Side-chain changes in a minibinder against the sigma subunit SigV

The surface that the binder covered on SigV, an RNA polymerase sigma subunit from Bacillales, spanned several helices and the loops between them. It mixed aliphatic and aromatic side chains with many lysines and arginines. The binder was a helical miniprotein of 69 residues. All structures and effects on binding described here were computed by prediction, and none was measured in a laboratory.

Target sequence, possibly one domain of the protein: MEQMQIEKIIDEHGEHLIRLAYFYVRNRETAKDIVQEVFITLYEKADYEERGKLRAYLTTLTANRCKDHLRSWSFRNLHFNKDWMEQIHIQRDPLILQEEKADIAIAILKLPIKYREIILYYYYEECTMKEIAQLLGISENTVKTRMTKARKLLKKELQSDYWEVLSIE

Starting binder: MTEEEAERELLETIERLQEEILAKPEPSEQEEENFRMLISLAFLSPLYDDEFERLYDRFAEAYFARRAR

In the starting model, the binder's first helix lay against target F75, L78 and H79. Its second helix ran across target W73, W84 and I113, and its third reached target K114, K149 and E157. Each trial was compared with the baseline, meaning the best design up to that point.

1. E9A removed a glutamate in the binder's first helix that had rested against target H79 and hydrogen-bonded to it. Predicted affinity decreased sharply, and the binder could not be placed reliably on the target. Losing the polar contact may have mattered in this design, but without a dependable structure the cause remained uncertain.

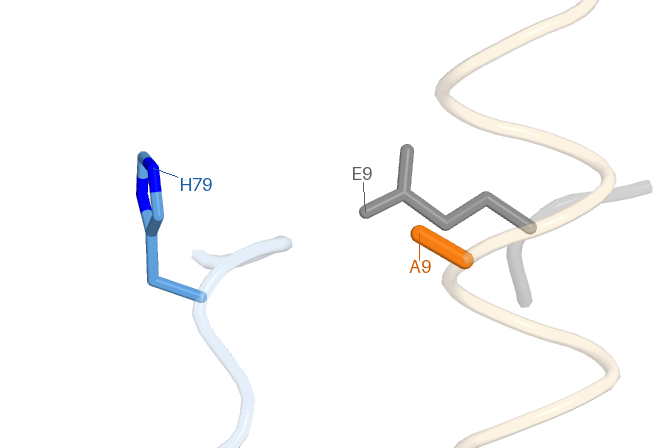
E9A beside target H79, with the old side chain in gray, the new one in orange and the target residue in blue. Here and below, any dashes link polar atoms that lie close in one sampled model; only those that persist from model to model count as bonds in the text.

2. D57Q put a neutral amide in place of a third-helix aspartate that had formed a salt bridge with target K149. The change was expected to reduce affinity greatly. No trustworthy binding arrangement emerged, though a plausible reading is that the lysine needed a negative partner, which glutamine could not supply.

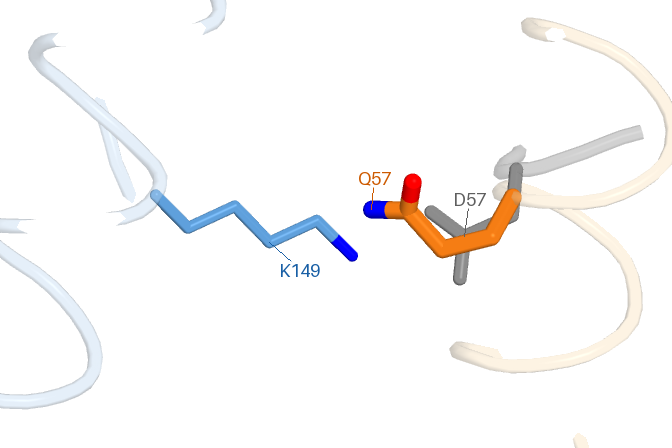
D57Q shown with target K149.

3. Q30L/L44N altered both ends of the second helix. Binder Q30 had hydrogen-bonded to target H89 and the I88 backbone, while L44 had nestled among target K67, L70, R71 and I113, its backbone hydrogen-bonded to R71. Predicted affinity fell steeply, and the binder's position became uncertain. One change removed a polar group and the other put one into nonpolar packing, so either could have been responsible.

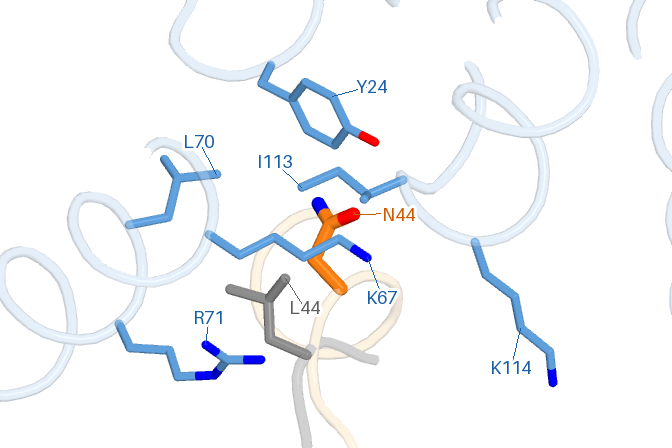
The L44N change among target K67, L70, R71 and I113.

4. E33I introduced a branched hydrophobic residue into the second helix, where glutamate had only grazed target I88, H89 and I90. A large decrease in predicted affinity followed, with no reliable model of the complex. Such faint contacts did not explain the loss, although removing a negative charge near a basic surface may have contributed.

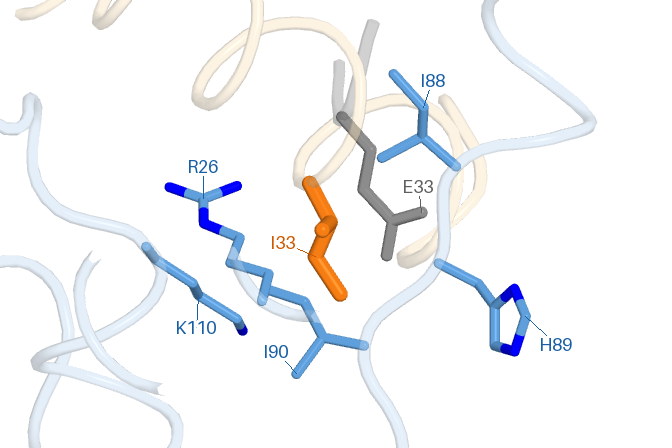
E33I with target R26, I88, H89, I90 and K110.

5. L44M exchanged the binder leucine lying against target K67, L70, R71 and I113 for a longer, unbranched side chain. Predicted affinity decreased greatly, and no well-defined complex was obtained. Since methionine is also nonpolar, the site probably depended on the shape of leucine as well as its hydrophobicity.

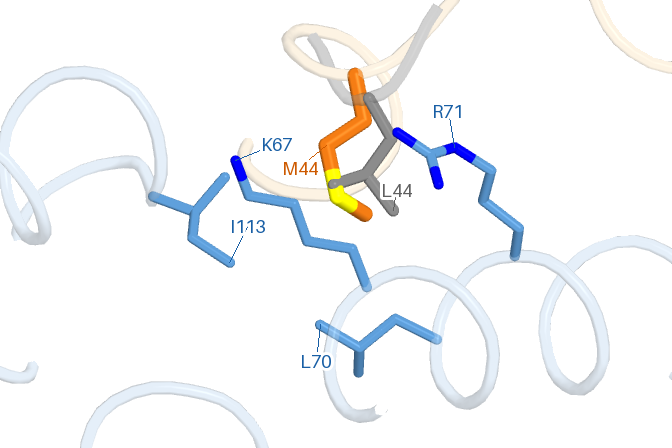
L44M surrounded by target K67, L70, R71 and I113.

6. F43Y added a hydroxyl to a second-helix ring that had leaned on target P112 and K114. Predicted affinity increased, and this design became the baseline. Y43 contacted target I113, K114 and E117 and hydrogen-bonded to E117 and R146. Binder Y48 and Y63 gained hydrogen bonds to target K114 and E157, respectively, while binder E9 lost its bond to H79 and R36 its salt bridge to E157. Tyrosine likely suited the site because it kept aromatic packing while offering a polar tip to charged neighbors.

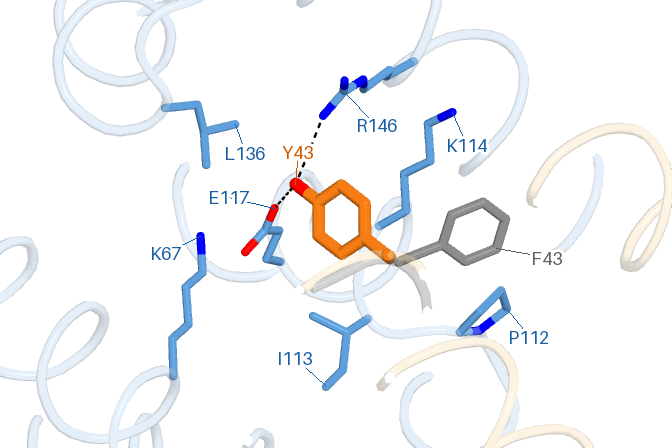
F43Y with target P112, I113, K114, E117 and R146.

7. S40D placed a carboxylate in the second helix, where serine had touched target I113 and hydrogen-bonded to its backbone. This was expected to reduce affinity. D40 kept those contacts, reached target P112 and formed a salt bridge with R116, but the binder shifted, separating its L41 from target L70 and its Y56 from target L153. In this background, the new charge pair apparently did not repay the disturbed packing.

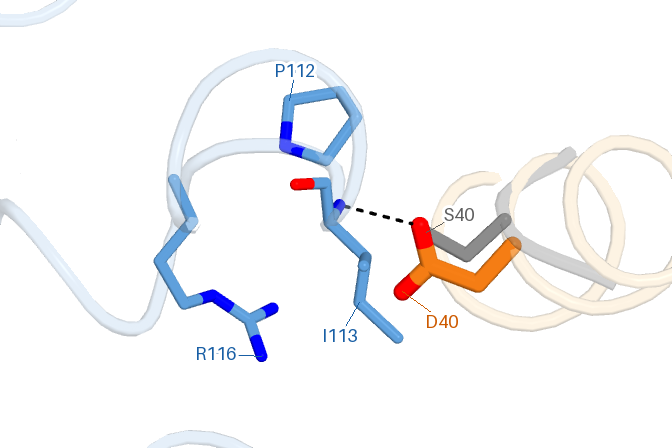
S40D next to target P112, I113 and R116.

8. L44Y brought a large aromatic ring to the position where the baseline's leucine touched target K67 and L70 and made a backbone hydrogen bond to R71. Predicted affinity dropped far below the baseline, and the binder found no dependable placement. Together with the methionine result, this suggested a closely fitted site with little tolerance for other shapes.

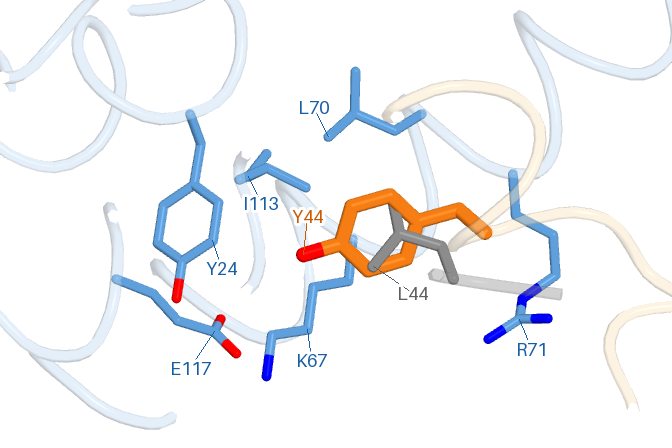
L44Y with target Y24, K67, L70, R71 and I113.

9. E33D/S40D put aspartate at two positions of the second helix. In the baseline, binder E33 touched target I90 and formed a salt bridge with R26, while S40 sat against target I113 and bonded to its backbone. The pair was expected to enhance affinity and was carried forward alongside F43Y. D33 kept the I90 contact but released R26, and D40 paired with both R26 and R116 while retaining the I113 contacts. Because S40D alone had lowered predicted affinity, the shorter acid at 33 may have helped by leaving target R26 free for D40.

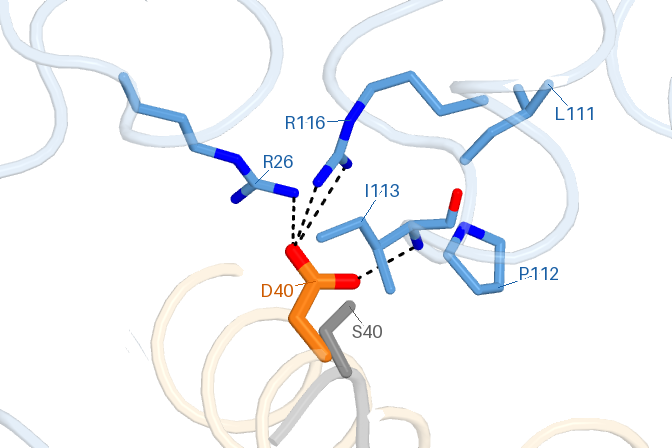
The S40D change of E33D/S40D, with target R26, P112, I113 and R116.

10. F64L replaced a third-helix ring that had covered target L153, K156 and E157 with a smaller aliphatic group. The decrease in predicted affinity was large. L64 reached only L153, binder R67 lost contacts with target E157, and binder E53 lost its salt bridge to target K149. The broad, flat ring probably helped seat this helix against the target.

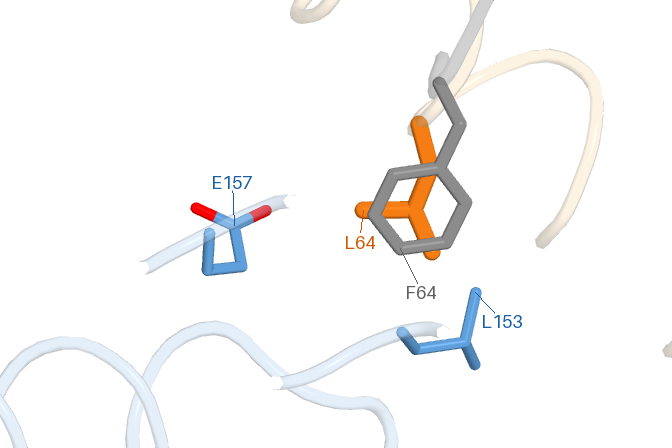
F64L near target L153 and E157.

11. R36L removed the charge from a second-helix residue that had lain along target K110 and hydrogen-bonded to its backbone. Predicted affinity decreased substantially. L36 touched K110 and P112 without that bond, and the binder moved: its M37 left target W73, and its E53 left target Y115 and K149. Arginine's length and polar end may have helped hold the binder in register, and new contacts from binder Y56 and D57 evidently did not compensate.

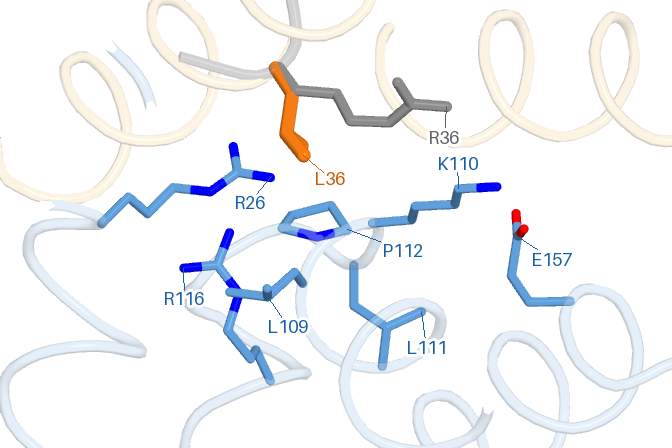
R36L with target K110, L111, P112 and E157.

12. M1S shortened the binder's first residue, which had touched target H79 from the loop before the first helix. An increase in predicted affinity made this the new baseline. S1 had no persistent target contact. Elsewhere, binder Y43 gained contact with target Y115 and binder L44 with target I113, while binder R36 and Y63 lost their hydrogen bonds to target K110 and E157. The local contacts did not explain the gain, which may have reflected small adjustments across the interface.

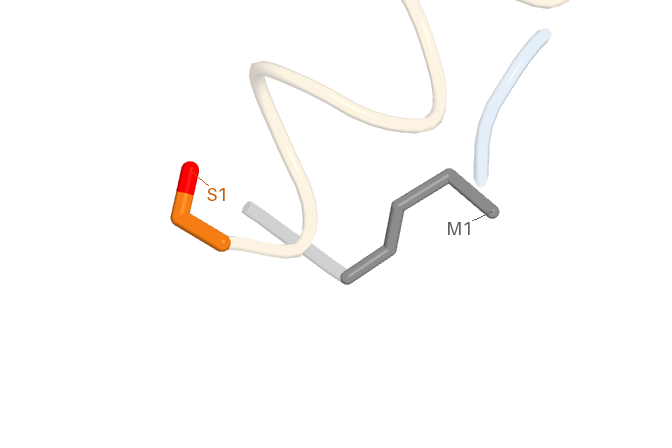
M1S, with no target residue near enough to be drawn.

13. F64M substituted a flexible chain for the binder ring that now lay against target K156 and E157. This was expected to reduce affinity severely. M64 touched the same residues, but binder E29 lost packing with target R92 and binder Y43 with target P112 and Y115, even as some hydrogen bonds returned elsewhere. Contacts alone did not account for the size of the loss, though the leucine and methionine results both pointed to a preference for a rigid aromatic face.

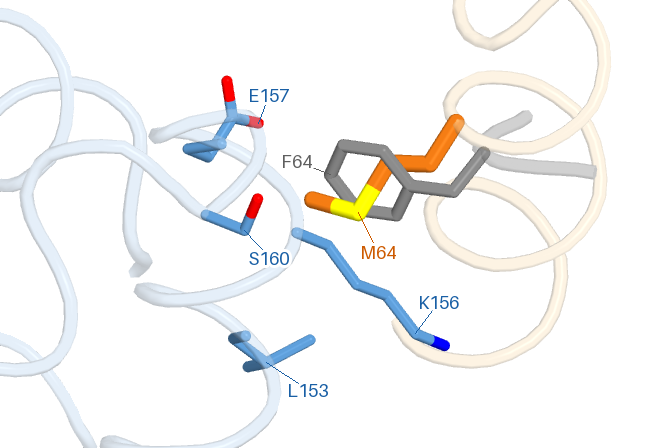
F64M alongside target L153, K156, E157 and S160.

14. I39N swapped a second-helix isoleucine resting on target P112 for a polar amide. Predicted affinity was essentially unchanged, and the baseline was kept. N39 only brushed P112. Binder E7 gained a salt bridge with target R71 and binder L10 met target S74 and F75, while binder E29 and D33 lost salt bridges to target R92. Either the isoleucine contributed little or these gains and losses offset each other.

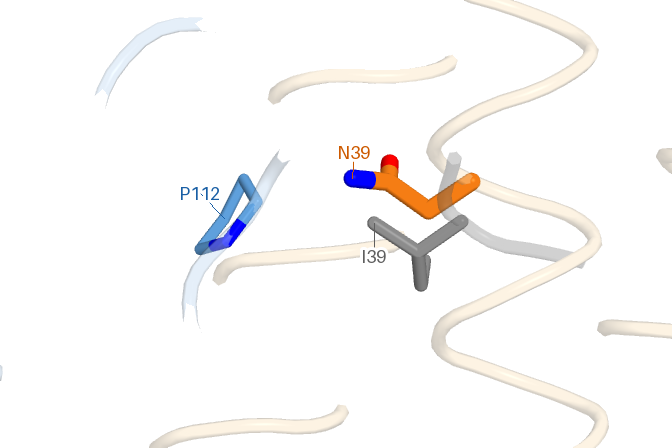
I39N beside target P112.

15. D40S restored the original serine where the binder's aspartate paired with target R26 and R116 and contacted I113. Predicted affinity decreased sharply. Serine still touched I113 and bonded to its backbone, but the salt bridges were gone, and binder E29 and Q30 lost contacts with target R92 and I88. With D33 in place, the carboxylate at 40 therefore appeared to be a major contributor, presumably by balancing the nearby arginines.

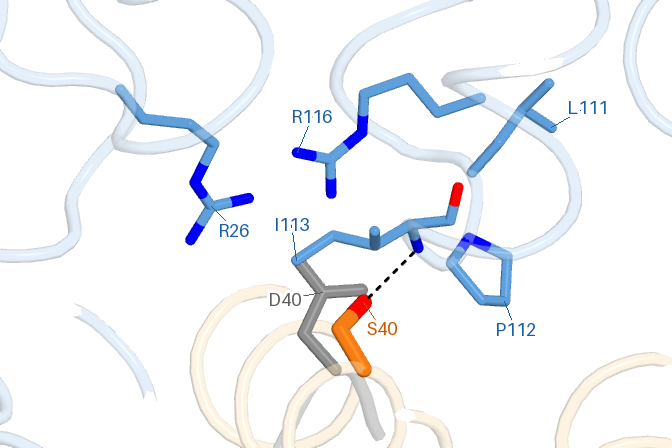
D40S with target R26, P112, I113 and R116.

16. Y43D traded the binder ring spanning target P112, K114 and Y115 for a short acid. The change was expected to reduce affinity. D43 touched I113 and K114 and formed a salt bridge with K114, but it did not reach P112 or Y115, and binder Y48 lost its K114 contact. Aromatic coverage seemed to be worth more here than a charge pair.

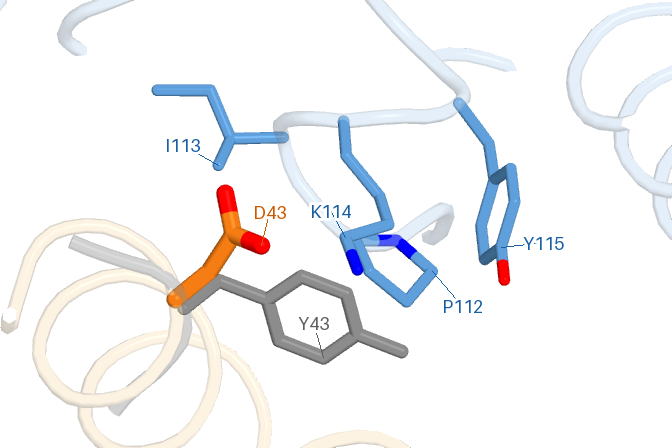
Y43D against target P112, I113, K114 and Y115.

17. L41V shortened a second-helix leucine that had fitted against target L70, W73 and S74. Predicted affinity decreased. Valine retained W73 and S74 but fell short of L70, and binder Y48 again parted from target K114. Poorer filling of this largely nonpolar patch was the likely cause, perhaps compounded by valine's weaker preference for helices.

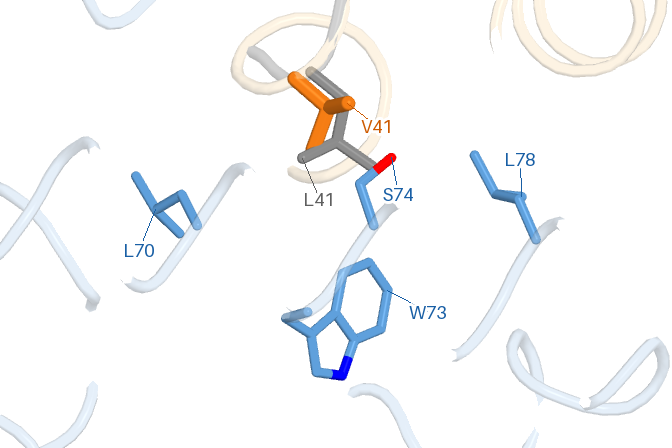
L41V with target L70, W73, S74 and L78.

The best design overall came from trial 12 and carried M1S/E33D/S40D/F43Y. Its predicted affinity was far higher than that of the starting binder, and its interface was modelled with confidence.

Final binder: STEEEAERELLETIERLQEEILAKPEPSEQEEDNFRMLIDLAYLSPLYDDEFERLYDRFAEAYFARRAR

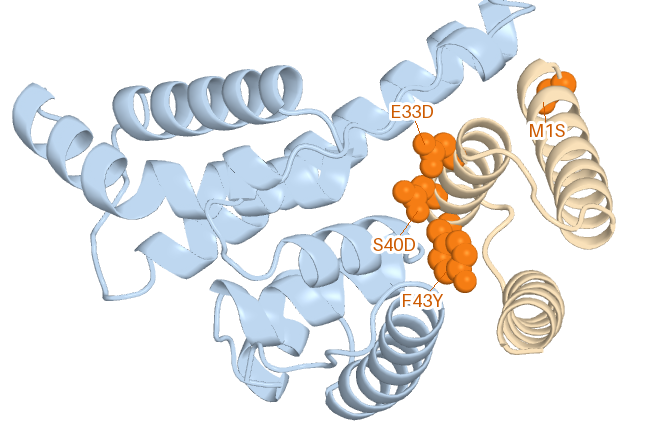
The whole final complex, with the target in pale blue, the binder in pale orange and the M1S/E33D/S40D/F43Y side chains as orange spheres.

Against this target, the predictions favored a second helix that combined closely fitted nonpolar residues with well-placed acids. Leucine was preferred at binder position 41, against target L70 and W73, and at 44, among target K67, L70, R71 and I113. Tyrosine did best at 43, over target P112, K114 and Y115, although its initial hydrogen bonds did not persist in the final model. Aspartate at 40, facing target R26 and R116, was favored when accompanied by aspartate at 33, and arginine was preferred to leucine at 36. On the third helix, the predictions favored an acid at 57 opposite target K149 and phenylalanine at 64 against target K156 and E157. Near the binder's start they favored serine at 1 and glutamate at 9, for less clear reasons, while position 39 tolerated a polar residue.

The predictions disfavored reshaping or shortening the leucines at 41 and 44, removing the rings at 43 and 64, neutralizing positions 9, 33, 36 or 57, and introducing D40 while E33 remained. A new salt bridge to this basic surface did not raise predicted affinity when it came at the cost of the packing made by binder positions 41, 43 or 56.